Biochemist: The target is an ester cyclase, with this sequence: MRMKNVKTMLASLALLCLVSCTDKSAKAVIEEQGKAESVQQAETLDAFYRRYIAAANARDLDAIAGMVSDDVIINGVKKKKEDSVGGFQYILDAVPDYEWKIEDLFTDGERIACRLTDTGTPTKTFLGNEPTGASISITEFASYRVRNGKFIEMWYLIDAAQVKEQLKK

The starting design is an 83-residue minibinder: SERDRRRLRALRRRADALPASASSAQAEEVLEQAEIYARRAGGDEELLVRIAEELVSALISRGVPGARDAIARIVEIVEERIR

Where do they meet?

Structural biologist: The binder's second and third helices lie across the target's strands. There the target exposes hydrophobic Phe106, Phe141, Trp155 and Leu157 among charged Asp108, Arg111, Arg115 and Asp159. Every structure and binding outcome here is computed, not measured.

Biochemist: On helix 2, binder Glu32 forms a salt bridge with target Arg111, and Ile36 rests against target Asp108, Arg111 and Ala113. Say we introduce p.Glu32Lys and p.Ile36Glu. Gain, loss, or no real change?

Structural biologist: A large predicted loss, with no reliable pose. Both swaps probably bring like charges together. The starting design remains the incumbent, our best so far.

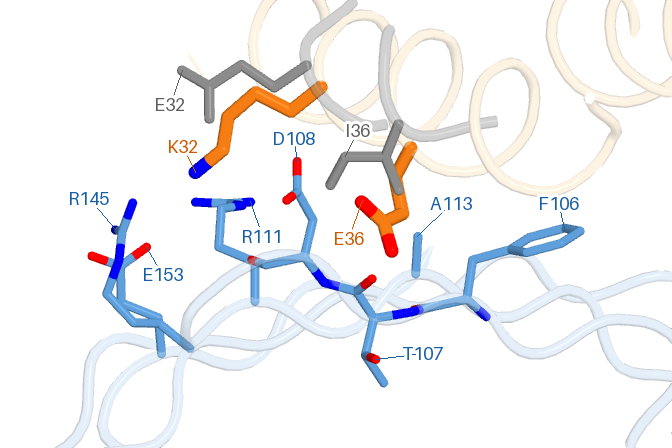
The p.Ile36Glu and p.Glu32Lys swaps are overlaid on the earlier pose near target Asp108 and Arg111, with old side chains gray, new ones orange and target residues blue. In every panel, a dashed line is a polar contact in that particular model; the text goes by what most predictions agree on, which may be fewer bonds.

Biochemist: On helix 3, binder Ala58 touches target Leu157 and Asp159, while Ser61 hydrogen-bonds to target Asp159 and the Ala160 backbone. Predict the consequence of p.Ala58Tyr with p.Ser61His.

Structural biologist: Much weaker engagement is expected. Tyr58 meets target Leu157 and Ile158, and His61 keeps only the Asp159 bond. Binder Ala25 and Gln26 lose their contacts, so the added bulk may shift the binder.

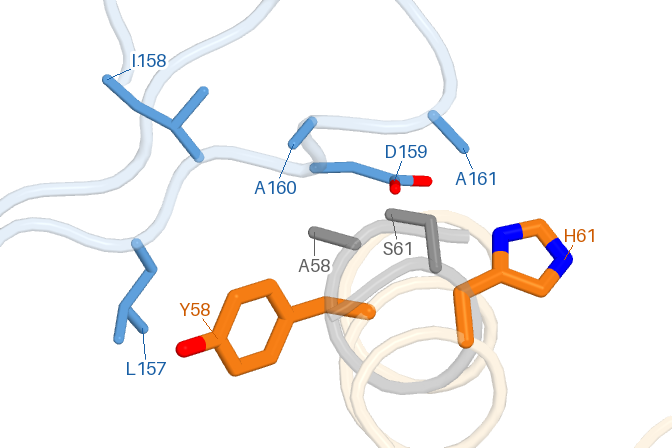
The p.Ser61His and p.Ala58Tyr swaps appear beside target Leu157 through Ala161.

Biochemist: Binder Glu54, on helix 3, pairs with target Arg115 and lies against Thr139 and Phe141. Is p.Glu54Tyr bad news, together with p.Ile36Leu beside target Ala113?

Structural biologist: Yes, the prediction is very bad news, and no convincing complex emerges. Losing the salt bridge may matter, but the two effects can't be separated.

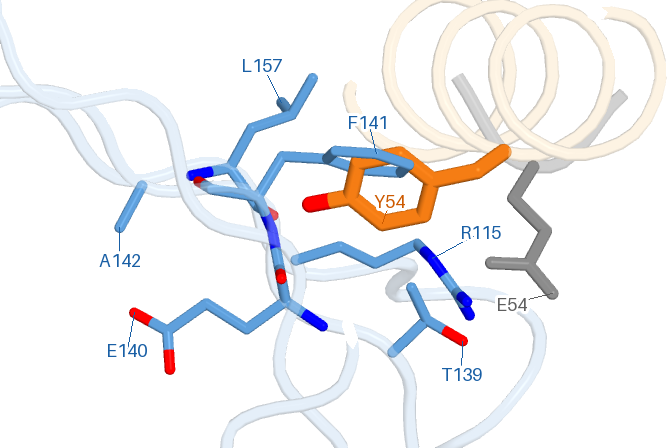
The p.Glu54Tyr swap is overlaid on the earlier pose near target Arg115 and Phe141.

Biochemist: Binder Glu29 and Glu32 both pair with target Arg111, and Glu29 also bonds to target Ser143, close to Glu153. Do p.Glu29Arg and p.Glu32Ser weaken or strengthen binding?

Structural biologist: They sharply weaken predicted binding. Arg29 bridges to target Glu153 but sits near Arg111, and Ser32 finds no lasting partner. One new bridge apparently can't replace both acids at that arginine.

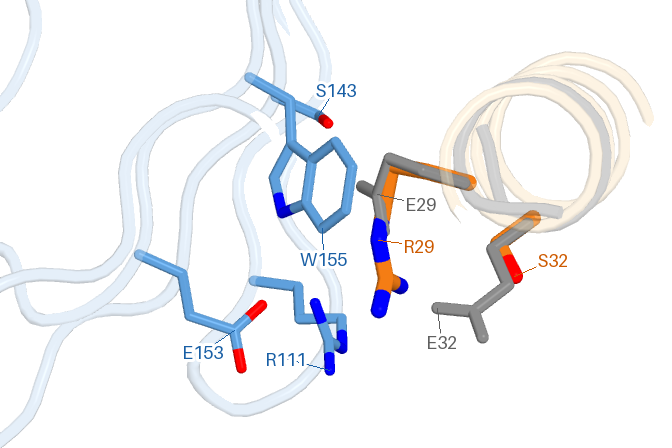
The p.Glu29Arg and p.Glu32Ser swaps appear with target Arg111, Glu153 and Trp155.

Biochemist: Binder Gln33 hydrogen-bonds to target Ser143. How is recognition affected by p.Gln33His, plus p.Glu54Met at the bridge to target Arg115?

Structural biologist: Modelled recognition suffers badly, leaving the placement uncertain. Methionine can't form the bridge, and a rigid histidine may fit poorly where glutamine bends.

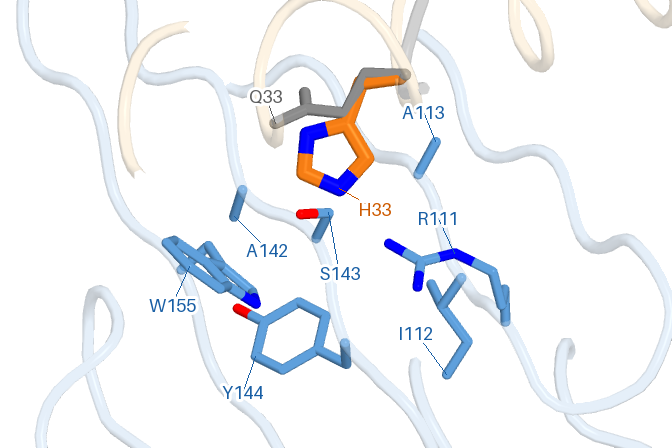
The p.Gln33His swap is overlaid on the earlier pose near target Arg111 and Ser143.

Biochemist: Binder Arg39 pairs with target Asp108, which binder Ile36 also touches. Say we make p.Ile36Leu and p.Arg39Leu. Gain or loss?

Structural biologist: A predicted loss, though milder than the earlier ones. Leu36 contacts target Phe106, Asp108 and Ala113, while Leu39 only grazes Asp108. Binder Arg40 takes over that salt bridge, but binder Glu29 loses its own to target Arg111, so the compensation seems incomplete.

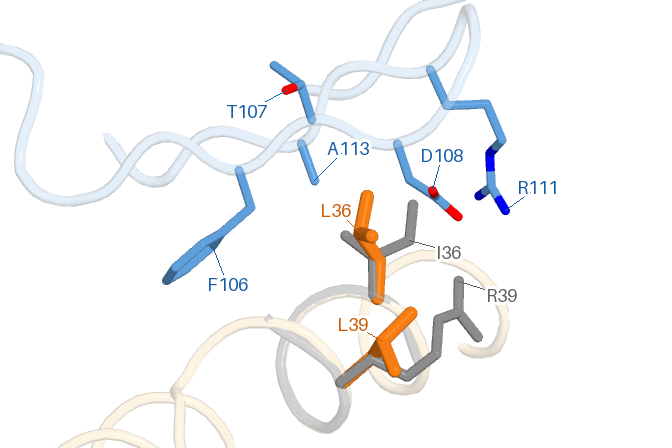
The p.Ile36Leu and p.Arg39Leu swaps appear with target Phe106, Asp108 and Ala113.

Biochemist: Binder Ser61 bonds to target Asp159, and binder Arg62 lies along target Leu157, Ile158 and Ala160. What do you predict for p.Ser61Asp with p.Arg62Glu?

Structural biologist: Far weaker predicted engagement. Glu62 bonds to the target's Ala160 backbone, but Asp61 sits against target Asp159, which loses its bond to binder Ser57. Repulsion between acids is a likely cause.

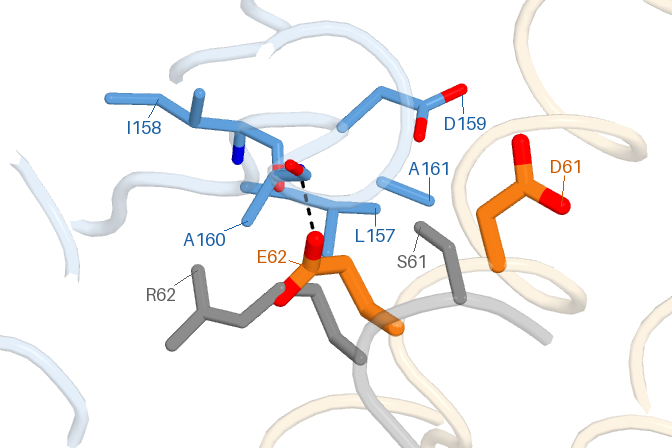
The p.Arg62Glu and p.Ser61Asp swaps appear with target Leu157, Asp159 and Ala160.

Biochemist: Binder Leu55 leans on target Phe141, and Ile36 on target Ala113 and its neighbours. Are p.Ile36Gln and p.Leu55Tyr bad news?

Structural biologist: Yes, computed binding is far worse, without a dependable pose. Glutamine adds polarity and tyrosine adds bulk, and either could spoil close hydrophobic packing.

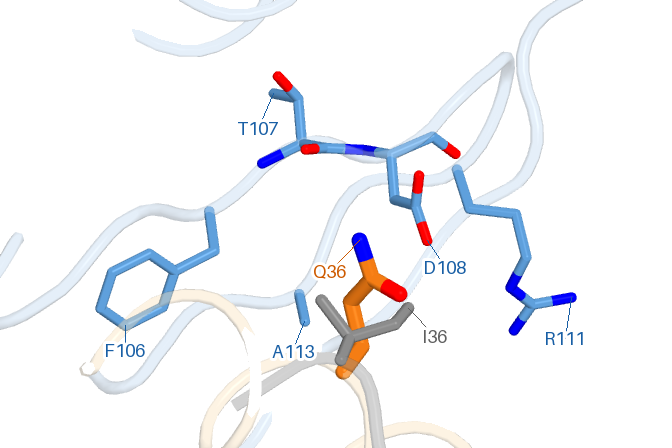
The p.Ile36Gln swap is overlaid on the earlier pose near target Asp108, Arg111 and Ala113.

Biochemist: Binder Ala58 and Ser61 both contact target Asp159. Do p.Ala58Lys and p.Ser61Leu strengthen or weaken binding?

Structural biologist: They weaken it greatly in the prediction, and the binder has no clear placement. Lysine could in principle pair with the aspartate, but room may be short, and leucine lacks serine's hydrogen-bonding hydroxyl.

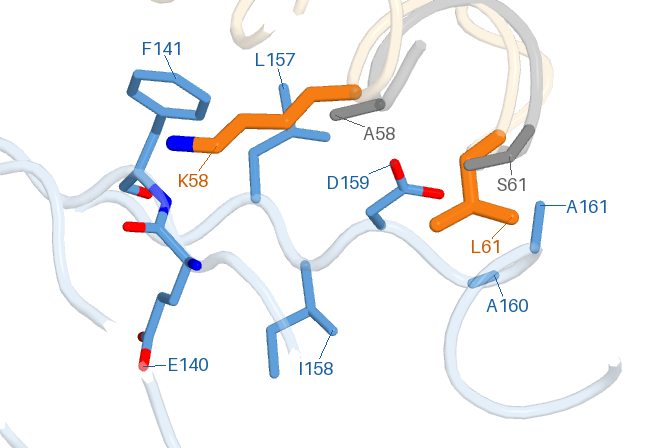
The p.Ser61Leu and p.Ala58Lys swaps are overlaid on the earlier pose near target Leu157 and Asp159.

Biochemist: Return to binder Ile36, against target Arg111, and binder Leu55, against target Phe141. Help me understand how p.Ile36Lys with p.Leu55Met affects recognition.

Structural biologist: Predicted recognition suffers severely, with no trustworthy contacts to read. Methionine is a fairly conservative replacement, so I suspect the lysine's charge near Arg111, though this variant doesn't isolate it.

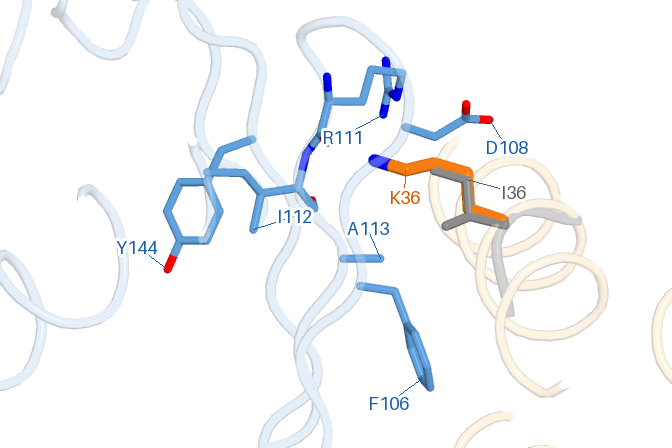
The p.Ile36Lys swap is overlaid on the earlier pose near target Asp108 and Arg111.

Biochemist: Binder Arg40 touches target Phe106 and bonds to the Thr107 backbone, while Arg62 covers target Leu157, Ile158 and Ala160. Say we introduce p.Arg40Lys and p.Arg62Asn. Gain or loss?

Structural biologist: A predicted gain, making this variant the incumbent. Lys40 keeps both contacts and adds packing against target Asp108. Asn62 still touches target Leu157 and now hydrogen-bonds to the Ile158 backbone. The shorter amide may suit that backbone, but either swap could be responsible.

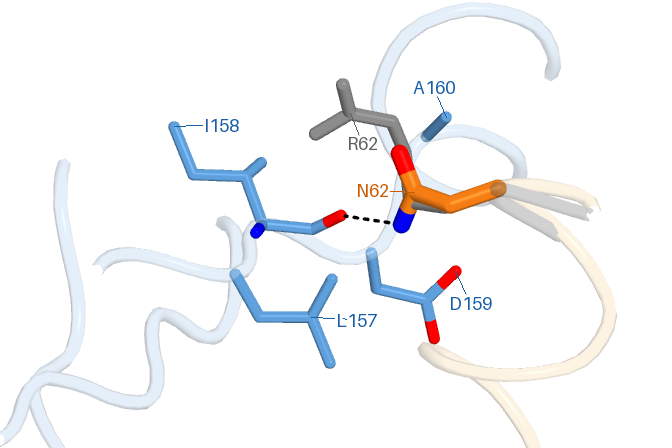
The p.Arg62Asn swap appears with target Leu157 and Ile158.

Biochemist: In this incumbent, Glu29 contacts target Ser143 and Trp155 near Glu153, and Glu54 still pairs with target Arg115. Predict the consequence of p.Glu29Lys and p.Glu54Ile.

Structural biologist: Engagement is expected to be much weaker, and the pose is unresolved. Removing two acids probably leaves the binder poorly matched to the target's arginines.

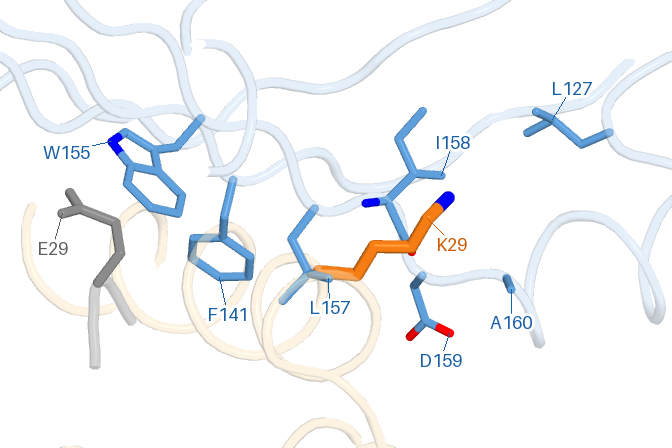
The p.Glu29Lys swap is overlaid on the earlier pose with target Phe141, Trp155 and Leu157.

Biochemist: Binder Gln33 bonds to target Ser143, and binder Arg50, on helix 3, sits near target Arg115. Are p.Gln33Asn and p.Arg50Ser bad news?

Structural biologist: No, they're good news for predicted binding, and both join the incumbent. Asn33 bonds to target Arg111 as well as Ser143 and touches Ala113. Binder Glu29 and Glu32 gain bridges to target Arg145, although binder Ile36 and Tyr37 each give up a contact. Ser50 has no stable partner. Better polar pairing, relief of repulsion, or both could explain it.

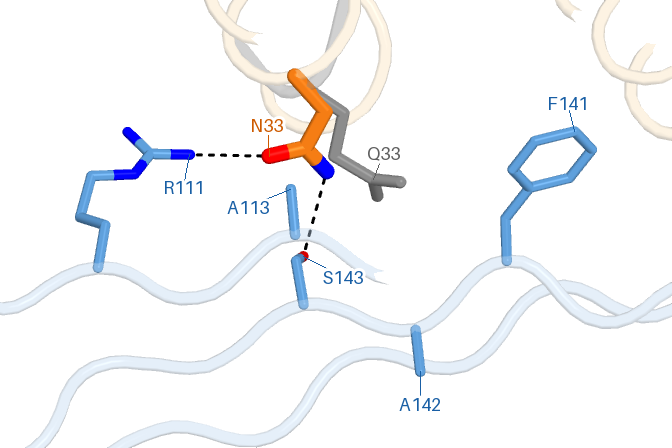
The p.Gln33Asn swap appears with target Arg111, Ala113 and Ser143.

Biochemist: Binder Glu32 now bridges target Arg111 and Arg145, while Val64, in a binder loop, just brushes target Leu157. Do p.Glu32Phe and p.Val64Ala weaken or strengthen binding?

Structural biologist: They markedly weaken modelled binding. Phe32 rests on target Arg111 without either bridge, Ala64 makes no persistent contact, and binder Glu29 loses its bridge to target Arg145. Packing seems a poor substitute for charge here.

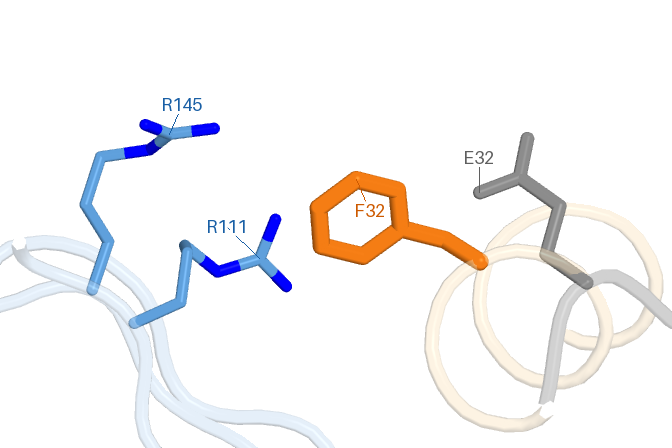
The p.Glu32Phe swap appears with target Arg111 and Arg145.

Biochemist: Take that same bridging Glu32, and binder Ala58 against target Leu157 and Asp159. What do p.Glu32Arg and p.Ala58Phe do to recognition?

Structural biologist: Computed recognition suffers heavily. Arg32 faces the like charge of target Arg111. Phe58 adds contact with target Ile158, yet binder Ala25 and Gln26 lose their contacts, as they do with Tyr58. Both repulsion and crowding are plausible.

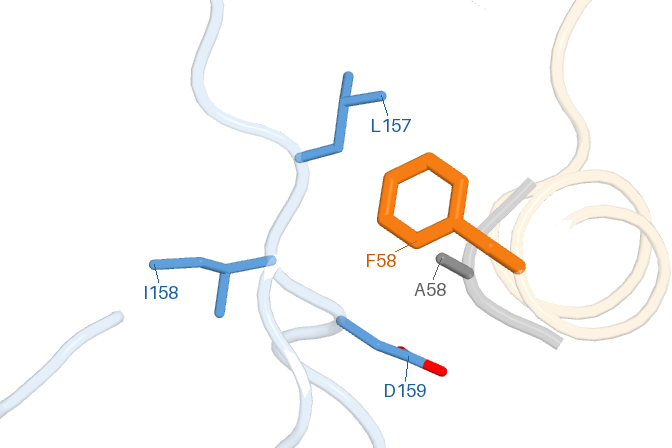
The p.Ala58Phe swap appears with target Leu157, Ile158 and Asp159.

Biochemist: Binder Glu54 pairs with target Arg115, and binder Leu59 now hardly reaches target Leu157. Say we make p.Glu54Tyr and p.Leu59Tyr. Gain, loss, or no real change?

Structural biologist: A large predicted loss. Tyr54 retains packing with target Thr139 and Phe141, and Tyr59 settles against target Leu157, but the salt bridge is gone. Every variant that replaces Glu54 fares badly, suggesting its charge matters.

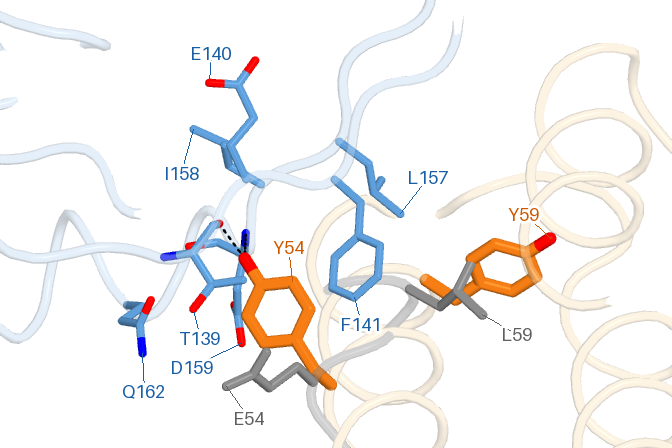
The p.Glu54Tyr and p.Leu59Tyr swaps appear with target Thr139, Phe141 and Leu157.

Biochemist: Which design comes out best overall?

Structural biologist: The incumbent carrying p.Gln33Asn, p.Arg40Lys, p.Arg50Ser and p.Arg62Asn, which has a confidently modelled interface and better predicted binding than the start: SERDRRRLRALRRRADALPASASSAQAEEVLENAEIYARKAGGDEELLVSIAEELVSALISNGVPGARDAIARIVEIVEERIR

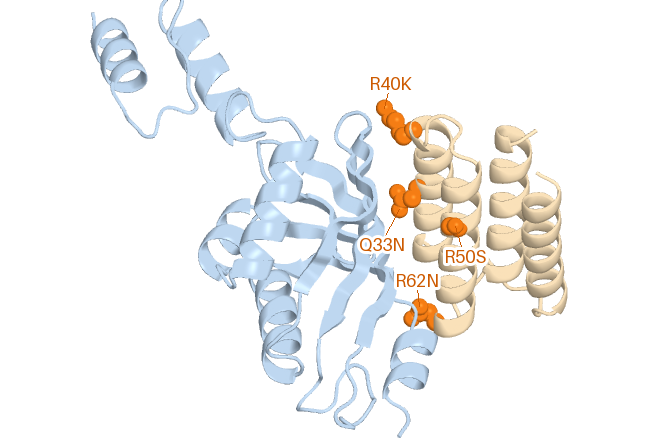
The whole final complex shows the target in pale blue and the binder in pale orange, with side chains that differ from the start as orange spheres.

Biochemist: So what does this target want from a binder?

Structural biologist: The predictions favor acids at binder positions 29 and 32, facing target Arg111 and Arg145, and at 54, facing target Arg115. They also favor keeping binder Arg39 opposite target Asp108. Hydrophobic packing accompanies those charges: binder Ile36 lies against target Asp108 and Arg111, and binder Tyr37, Ile51 and Leu55 gather on target Phe141, although positions 37 and 51 are never varied.

Near target Leu157 through Ala161, they favor small binder residues, with alanine at 58 and a hydrogen-bonding serine at 61. The improved variants use shorter polar side chains, with asparagines at 33 and 62 making hydrogen bonds, lysine at 40 preserving a backbone bond, and serine at 50 removing a positive charge near target Arg115.

The predictions disfavor positive charge facing the target's arginines, added acid beside its Asp159, bulk at binder positions 58 and 61, and polar or charged replacements for binder Ile36. Because the swaps all come in pairs, each preference at a single position remains an inference.